User: The target is a phosphoesterase from Eubacteriales, possibly a single domain of it: MKILILSDSHGHHDLVRRAIGQEAPIDMLIHAGDVEGDLDQILGSGRDYEVCAVAGNMDWLDKLEDELCFAAGDHHVIYLSHGHRLGVHGGTRRLVERAKELGADIAVYGHTHIPDYGTENGITVINPGSVAKPRQEGWKKSYAVLTIGDDGTMDVRFKYLPRQPFF

The starting nanobody, numbered sequentially along its chain, is: QVQLVESGGGLVQAGGSLRLSCAASGSISDFALMGWYRQAPGKQREVVATSLISGTTNYADSVKGRFTISRDNDKNTVDLQMNNLKPEDTADYYCRALSRRPSYPGYDYWGQGTQVTVSS

Here is the predicted structure of the unmutated complex.
């Protein structure tokens, strides 16, 4: 199972589509918020992958939930939140607590525009960074790819888009 | 659509046992997760036990060794055998089912709940 995880696209819909195009075929797209657009229009109809997306602090269209909890294959449950209501600039403690309350073993968040990957209290924590507006050193637009084998083995890889010229 | 119907709650003395049962009905029959959650008065809802379609089971630390989850995928049922009950197990107990397809309408289902009261 191949899951594309991205966040904080801030109206740069071409970068969302480019990341999808680079990783296709995928089984699922996760968008951790701050889409600033209509995700169904951005992705189009007739797609063959599942879409899980949440509202960020910059999303006002009321089409997206504030949080989601869903299965990833037969072995994992993902908690998805943008994280702005959970204080993720100050750390991931509340995010992990919420994931545990809901029985998730993976927590995915955004908001910081900085990639994050680790384990906290038995919960795998993933932030893909910003696909459009990175804040980490090097200013690399980022996304993550989560691959889950049939036995539930996880592999998480961070990938980067080239810096776009503005000329 | 899917409906989850819980049964088996009630009043029991400390050290006693109850068996909760949950049946799923409707158009979806291959849930990725079925499980039991509880909410005590003034507390947030918490996971008690889960059964993934893979056969993996998980338990809250507070119930390990006392509670047993069992799942029948053919009947779309999930049961919780609760032994050696304690007053702190007093709560509303909710059945939950997650669909394998999160884009499918109505992928996260909750029952209405069944009350368990454990008297000292």
């Amino acid at each position: 199972m191949k899951i594309l995880i991205l966040s904080d696209s801030h109206g740069h819909h071409d970068l969302v589509r480019r990341a999808i195009g680079q990783e296709a075929p995928i089984d699922m797209l996760i968008h951790a918020g701050d889409v600033e657009g209509d995700l169904d229009q951005i992705l189009g109809s007739g797609r063959d992958y599942e879409v899980c997306a949440v509202a960020g602090n910059m999303d006002w269209l009321d089409k997206l939930e504030d949080e989601l909890c869903f299965a990833a294959g037969d072995h994992h449950v993902i908690y998805l939140s943008h994280g702005h209501r959970l204080g993720v600039h100050g750390g991931t403690r509340r995010l992990v607590e919420r994931a545990k309350e809901l029985g998730a073993d993976i927590a995915v968040y955004g908001h910081t525009h900085i990639p994050d990957y680790g384990t906290e209290n038995g919960i795998t924590v993933i932030n893909p960074g910003s696909v459009a507006k990175p804040r980490q050193e090097g200013w690399k637009k980022s996304y993550a790819v989560l691959t889950i084998g049939d036995d539930g083995t996880m592999d998480v890889r961070f990938k980067y888009l080239p810096r776009q010229p503005f000329f | 659509q899917v409906q989850l119907v819980e049964s088996g709650g009630g009043l029991v003395q400390a050290g006693g046992s109850l068996r909760l049962s949950c049946a799923a009905s409707g158009s979806i029959s291959d849930f990725a997760l079925m499980g039991w959650y509880r909410q005590a008065p003034g507390k947030q809802r918490e996971v008690v036990a889960t059964s993934l379609i893979s056969g993996t089971t998980n338990y809250a630390d507070s119930v390990k060794g006392r509670f047993t989850i069992s799942r029948d995928n053919d009947k779309n049922t999930v049961d919780l055998q609760m032994n050696n009950l304690k007053p702190e197990d007093t709560a509303d107990y909710y059945c939950r089912a997650l669909s394998r397809r999160p884009s499918y309408p109505g992928y996260d289902y909750w029952g209405q709940g069944t009350q368990v009261t454990v008297s000292s």

All structures and binding effects here are computed estimates, and none has been tested experimentally.

In the first trial, where does Leu33Phe/Ser54Pro/Ser103Arg stand relative to the starting nanobody?

Reply: Far behind in predicted binding, with no reliable placement on the target. Originally, Leu33 in CDR1 grazes target Val77, Ser54 in CDR2 hydrogen-bonds to the backbone of target Asp74, and Ser103 in CDR3 hydrogen-bonds to target Glu50 and Val51. Replacing both serines may forfeit those bonds, but no single mutation can be blamed.

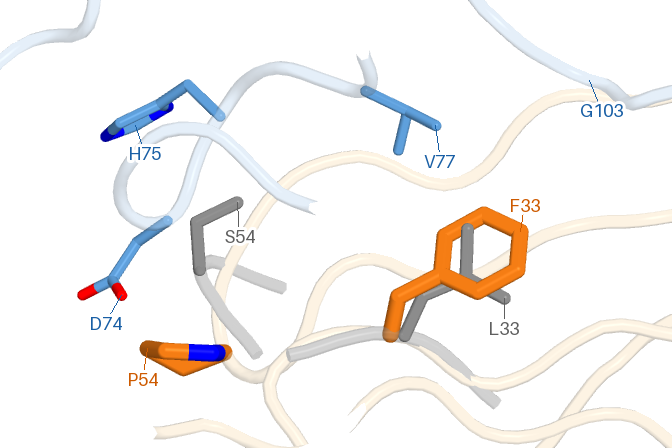
Ser54Pro and Leu33Phe are overlaid on the earlier pose, with old side chains in gray, new ones in orange, and target Asp74, His75, Val77 and Gly103 in blue. The close-ups each come from a single predicted structure, whose polar contacts are dashed; the description keeps to bonds found in a majority of the models.

User: How does Ser54Gly/Thr56Gln/Asp108Ser affect recognition of the target?

Reply: Predicted recognition suffers greatly, and no dependable pose emerges. Thr56 in CDR2 and Asp108 in CDR3 only brush target His75 and Cys69, respectively. Ser54 is more involved, resting against target Asp74 and His75, so losing its hydroxyl is a plausible cause, though the trial doesn't isolate it.

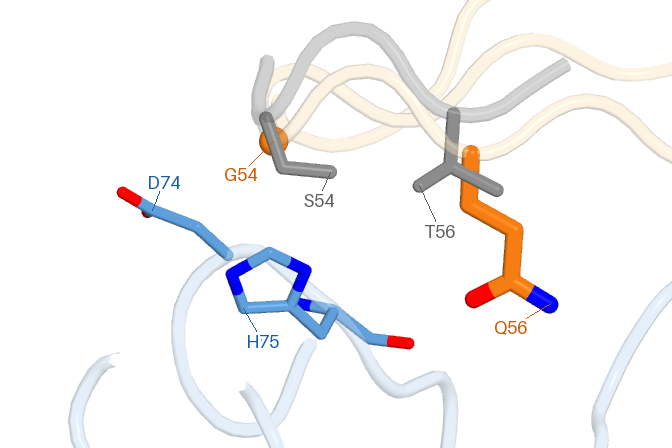
Ser54Gly and Thr56Gln are shown with target Asp74 and His75.

User: Does Ser99Thr improve or worsen binding?

Reply: It improves predicted binding and becomes the running best. Either side chain at this CDR3 position scarcely reaches target Ala71. The gain appears elsewhere: binder Tyr104 now hydrogen-bonds to the backbone of target Lys63 and lies against Glu65. Threonine's branching may favor a loop shape that brings the tyrosine into reach.

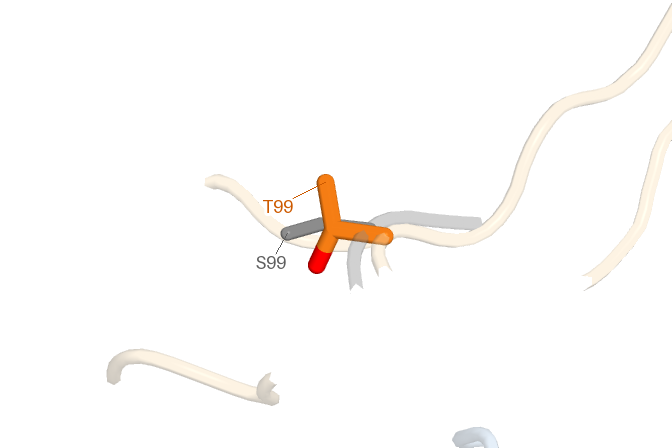
Ser99Thr is shown, with no target residue near enough to draw.

User: Tell me if Asp30Asn/Leu33Thr/Leu98Ala compromises binding.

Reply: It doesn't; predicted binding strengthens, and all three are carried forward. Residue 30 in CDR1 has no lasting contact either way. Thr33 nestles against target Gly103 and hydrogen-bonds to its backbone, where leucine only skimmed Val77. In CDR3, Ala98 gives up leucine's contacts with target Phe70 and Val77.

The nanobody shifts, bringing its Ala32 onto target Phe70, Ala71 and Val77. In the framework, Tyr37 lets go of target Leu102, and Val47 of target Gly103. Trimming two leucines may let CDR1 sit closer, but the credit belongs to the set.

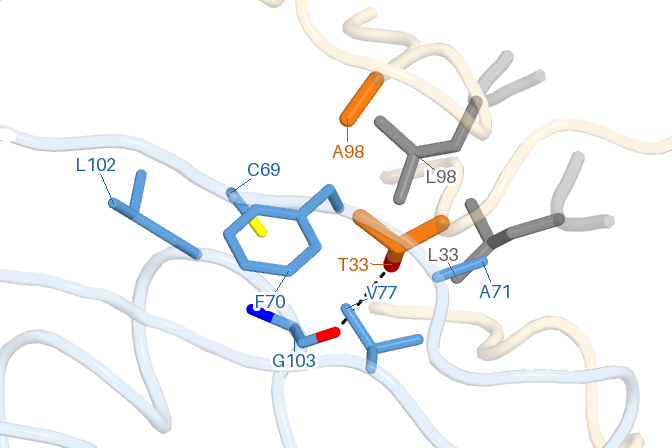
Leu98Ala and Leu33Thr are shown with target Phe70, Ala71, Val77 and Gly103.

User: Where does Leu52Phe stand relative to the running best?

Reply: Far behind, according to the prediction. Binder Leu52 in CDR2 now fits against target Val77, Gly103, Ala104 and Asp105, whereas the phenylalanine variant cannot be placed reliably. Both side chains are hydrophobic, so the trouble is probably the size and shape of the ring.

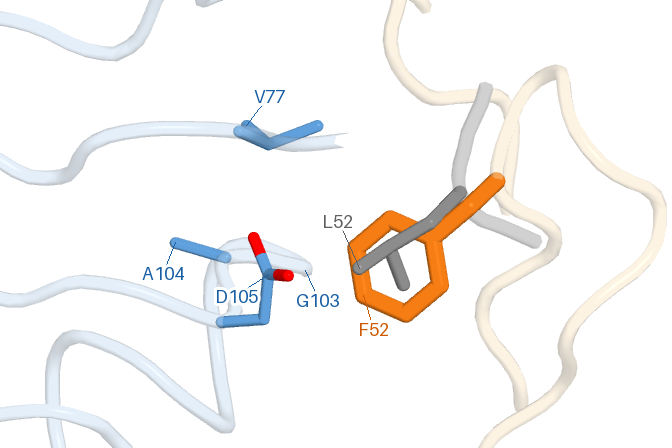
Leu52Phe is overlaid on the earlier pose beside target Val77, Gly103, Ala104 and Asp105.

User: What does Ser54Leu do to recognition?

Reply: Modeled recognition falls sharply, with no convincing complex. Ser54 sits against target His75, and leucine may be too bulky or too greasy for this polar loop. This time the serine is replaced alone, so the position itself appears sensitive.

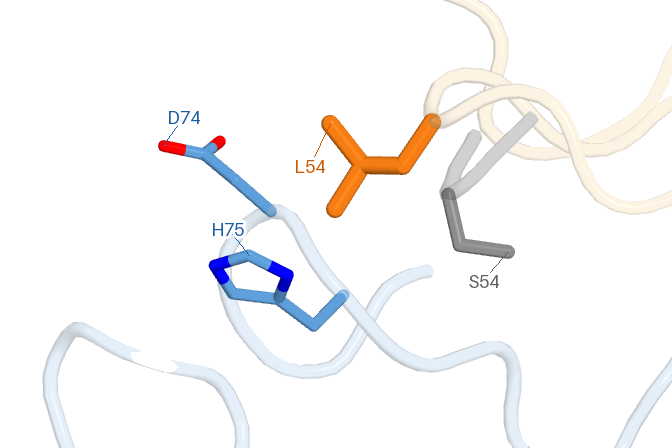
Ser54Leu is overlaid on the earlier pose near target Asp74 and His75.

User: Is binding better or worse with Thr33Ala?

Reply: It is expected to be much worse, and the pose becomes uncertain. Alanine lacks both the hydroxyl that can bond to the backbone of target Gly103 and some of the bulk that covers that residue. Either loss could matter.

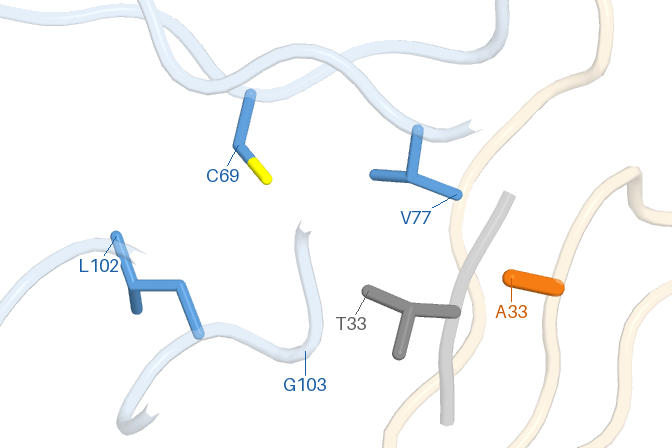
Thr33Ala is shown with target Val77, Leu102 and Gly103.

User: Does Leu52Lys compromise binding?

Reply: Yes, severely in the prediction, which yields no trustworthy pose. Target Asp105 might seem a partner for lysine, but leucine also covers target Val77, Gly103 and Ala104. A flexible, charged side chain is probably a poor match for that mostly nonpolar patch.

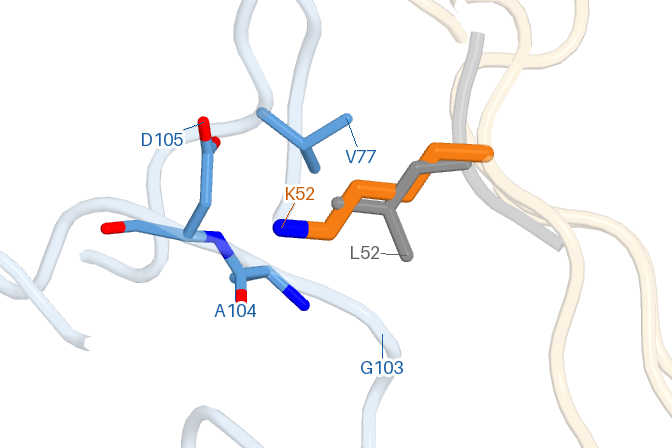
Leu52Lys is overlaid on the earlier pose beside target Val77, Gly103, Ala104 and Asp105.

User: How does Ala32Met compare with the running best?

Reply: Its predicted binding is far behind. Methionine keeps alanine's contacts with target Ala71 and Val77 but trades Phe70 for Asp74, and the nanobody moves. Binder Thr33 loses its hold on target Gly103, and binder Val47 parts from target Glu101. The longer side chain seems to lever CDR1 out of its seat.

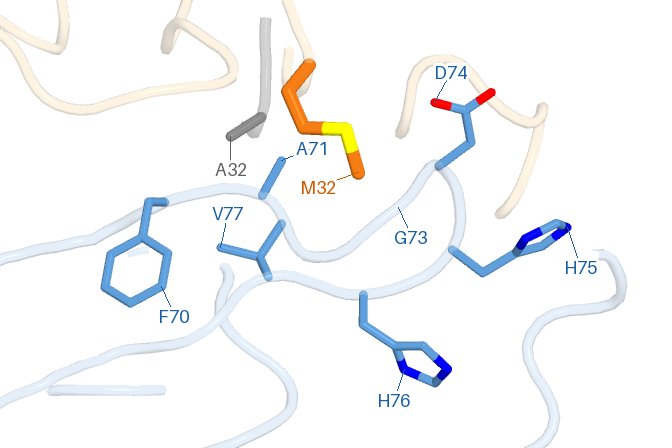
Ala32Met is shown with target Phe70, Ala71, Asp74 and Val77.

User: What is the effect of Ile53Lys/Gly106Asn/Tyr107Trp on recognition?

Reply: Computed recognition suffers badly, leaving no credible placement. In the running best, Ile53 in CDR2 leans on target Asp74. In CDR3, Gly106 grazes target Glu65, while Tyr107 lies along target Glu67, Leu68 and Cys69. Added bulk or the loss of glycine's flexibility could be responsible, but the three effects can't be separated.

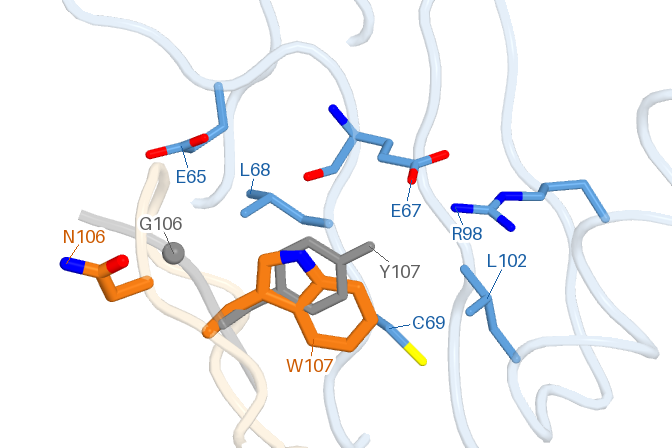
Tyr107Trp and Gly106Asn are overlaid on the earlier pose near target Glu65, Glu67, Leu68 and Cys69.

User: Does Thr33Asn help or hurt binding?

Reply: It hurts predicted binding greatly, and no firm pose is found. Asparagine can donate a hydrogen bond, but its amide reaches farther than threonine's hydroxyl and it has no methyl group. The fit against target Gly103 apparently takes more than polarity.

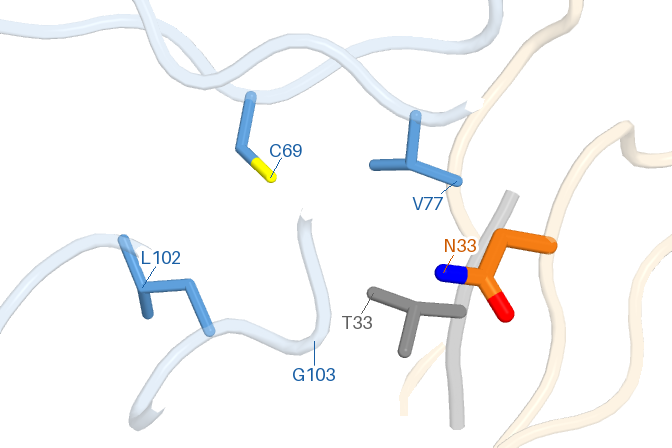
Thr33Asn is shown with target Val77, Leu102 and Gly103.

User: Tell me whether Arg96Lys compromises binding.

Reply: Yes, predicted binding is heavily compromised, with the placement left unresolved. Arg96 in CDR3 rests on target Leu102 and hydrogen-bonds to its backbone. Lysine keeps the charge, which suggests that arginine's reach and its flat, hydrogen-bonding guanidinium group are what count.

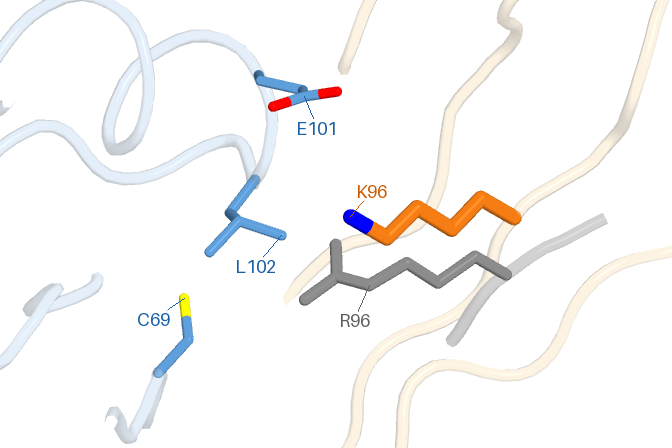
Arg96Lys is shown with target Cys69, Glu101 and Leu102.

User: Where does Arg101Lys stand against the running best?

Reply: Ahead in predicted binding, so it becomes the running best. Arg101 in CDR3 lies against target Glu50 and forms a salt bridge with it, while lysine only brushes target Phe70. The contacts don't explain the improvement, though they suggest that this salt bridge is dispensable.

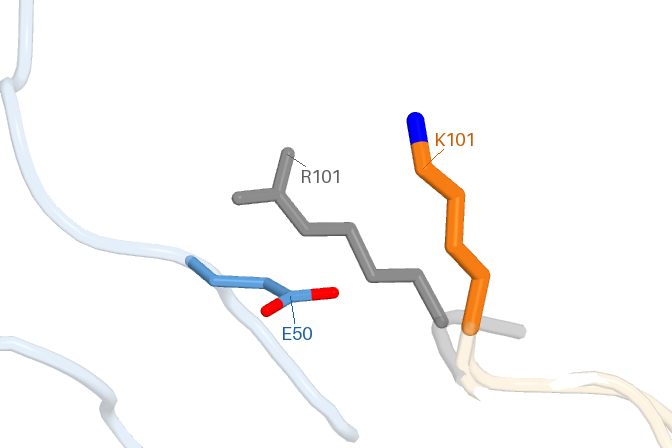
Arg101Lys is shown with target Glu50.

User: How does Thr33Ser affect recognition?

Reply: Predicted recognition drops steeply. Serine retains a hydroxyl, yet it loses the hydrogen bond to target Gly103 and makes only glancing contact with that residue and Leu102. Binder Ala32 also slips off target Val77. Taken with the alanine and asparagine results, this suggests that threonine's methyl both fills space and helps aim the hydroxyl.

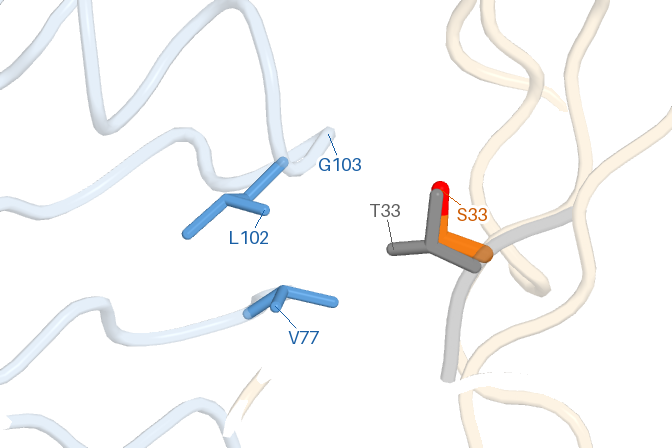
Thr33Ser is shown with target Val77, Leu102 and Gly103.

User: Does Tyr104Leu improve or worsen binding?

Reply: It worsens modeled binding by a wide margin. Leucine touches target Glu65 just as tyrosine does, and binder Leu52 loses contact with target Ala104. A ring with a polar tip may suit this acidic spot better, but these small contact changes don't account for so large a drop.

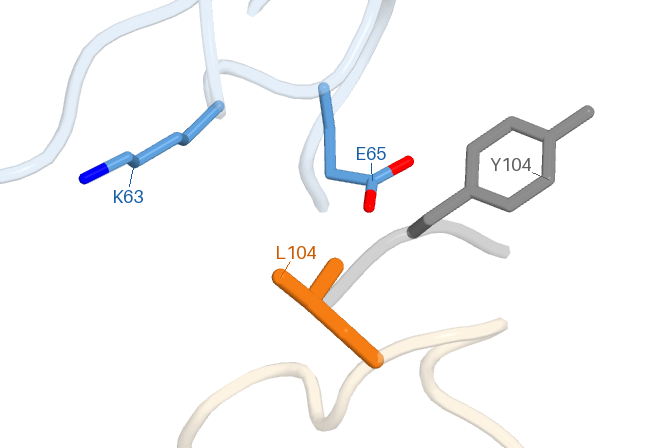
Tyr104Leu is shown near target Lys63 and Glu65, with the old binder overlaid on the new pose.

User: Does Leu52Phe/Ser54Ile/Tyr104Arg compromise binding?

Reply: Yes, the prediction is far worse and offers no dependable complex. Leu52Phe is already very damaging alone, and isoleucine adds bulk where serine meets target His75. Arginine could in principle pair with target Glu65, tyrosine's partner, but its own effect can't be judged in this company.

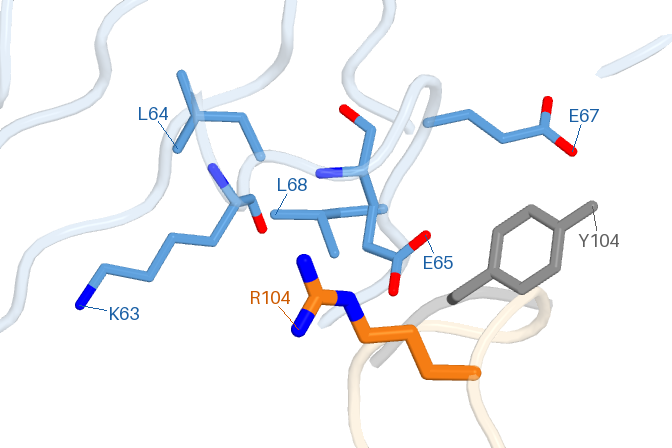
Tyr104Arg is overlaid on the earlier pose near target Lys63, Glu65 and Glu67.

User: How does Leu52Val compare with the running best?

Reply: It is behind in predicted binding, though less drastically than phenylalanine or lysine were. Valine keeps target Val77 but no longer reaches Gly103, Ala104 or Asp105. Binder Thr33 loses its hydrogen bond to target Gly103, and binder Ala32 leaves target Val77. A new backbone hydrogen bond between binder Ser54 and target Asp74 doesn't compensate. Valine appears too short to span the patch.

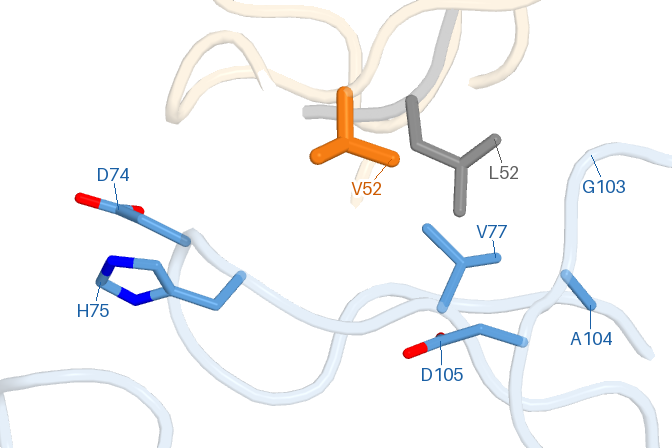
Leu52Val is shown with target Asp74, Val77, Gly103, Ala104 and Asp105.

User: What effect does Arg100Tyr have on recognition?

Reply: Recognition is predicted to suffer. Arg100 in CDR3 forms a salt bridge with target Asp74, hydrogen-bonds to the backbone of Gly73, and lies against Ala71, pairing with it backbone to backbone. Tyrosine instead settles among target Cys69, Phe70, Val77 and Leu102, bonding to the Leu102 backbone.

The pose shifts. Binder Ser54 and Tyr59 gain hydrogen bonds to target His75 and Lys100, respectively, but binder Ala32 leaves target Ala71 and Val77, and binder Leu52 leaves target Gly103. The new contacts seem not to repay the loss of arginine's anchoring.

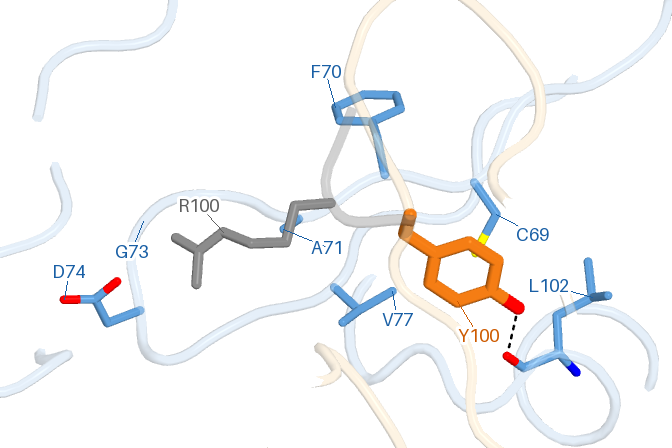
Arg100Tyr is shown with target Phe70, Ala71, Gly73, Asp74, Val77 and Leu102.

User: Which design is best overall?

Reply: The one carrying Asp30Asn/Leu33Thr/Leu98Ala/Ser99Thr/Arg101Lys. Its interface is modeled with confidence, and its predicted binding is far better than that of the starting nanobody.

Its sequence is: QVQLVESGGGLVQAGGSLRLSCAASGSISNFATMGWYRQAPGKQREVVATSLISGTTNYADSVKGRFTISRDNDKNTVDLQMNNLKPEDTADYYCRAATRKPSYPGYDYWGQGTQVTVSS

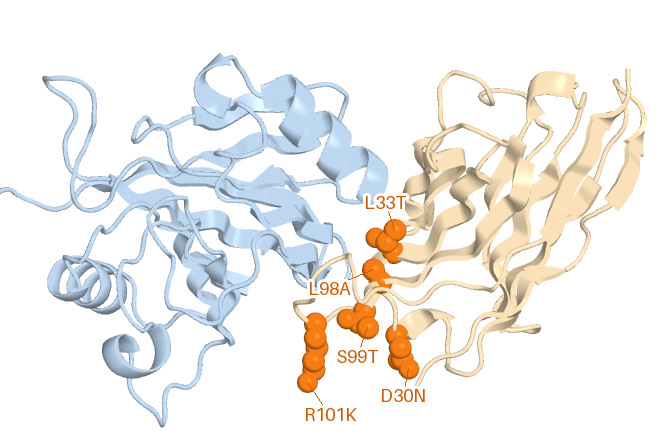
The final complex shows the target in pale blue and the binder in pale orange, with side chains that differ from the start as orange spheres.

User: What does this target want from a binder?

Reply: The predictions favor a close fit around target Val77 and Gly103. On the binder, that means a small alanine at 32, threonine at 33 to bond to the target backbone, and leucine at 52 to span the patch.

They also favor two binder arginines: Arg96 at the backbone of target Leu102, and Arg100 at target Ala71, Gly73 and Asp74. Binder position 54 prefers a small serine beside target His75, and position 104 prefers tyrosine over leucine beside target Glu65.

Other contacts are present but untested individually. Binder Pro102 sits on target Cys52, Leu68 and Phe70, and binder Ile53 on target Asp74. Binder Tyr37 and Val47 meet target Glu101, while binder Thr50 meets target Gly103.

The predictions argue against extra bulk at binder positions 32, 52 and 54, against charge or a shorter side chain at 52, and against assuming that similar residues can replace Thr33 or Arg96. The conservative mutations they do favor are threonine at 99 and lysine at 101, both of which end up making little direct contact with the target.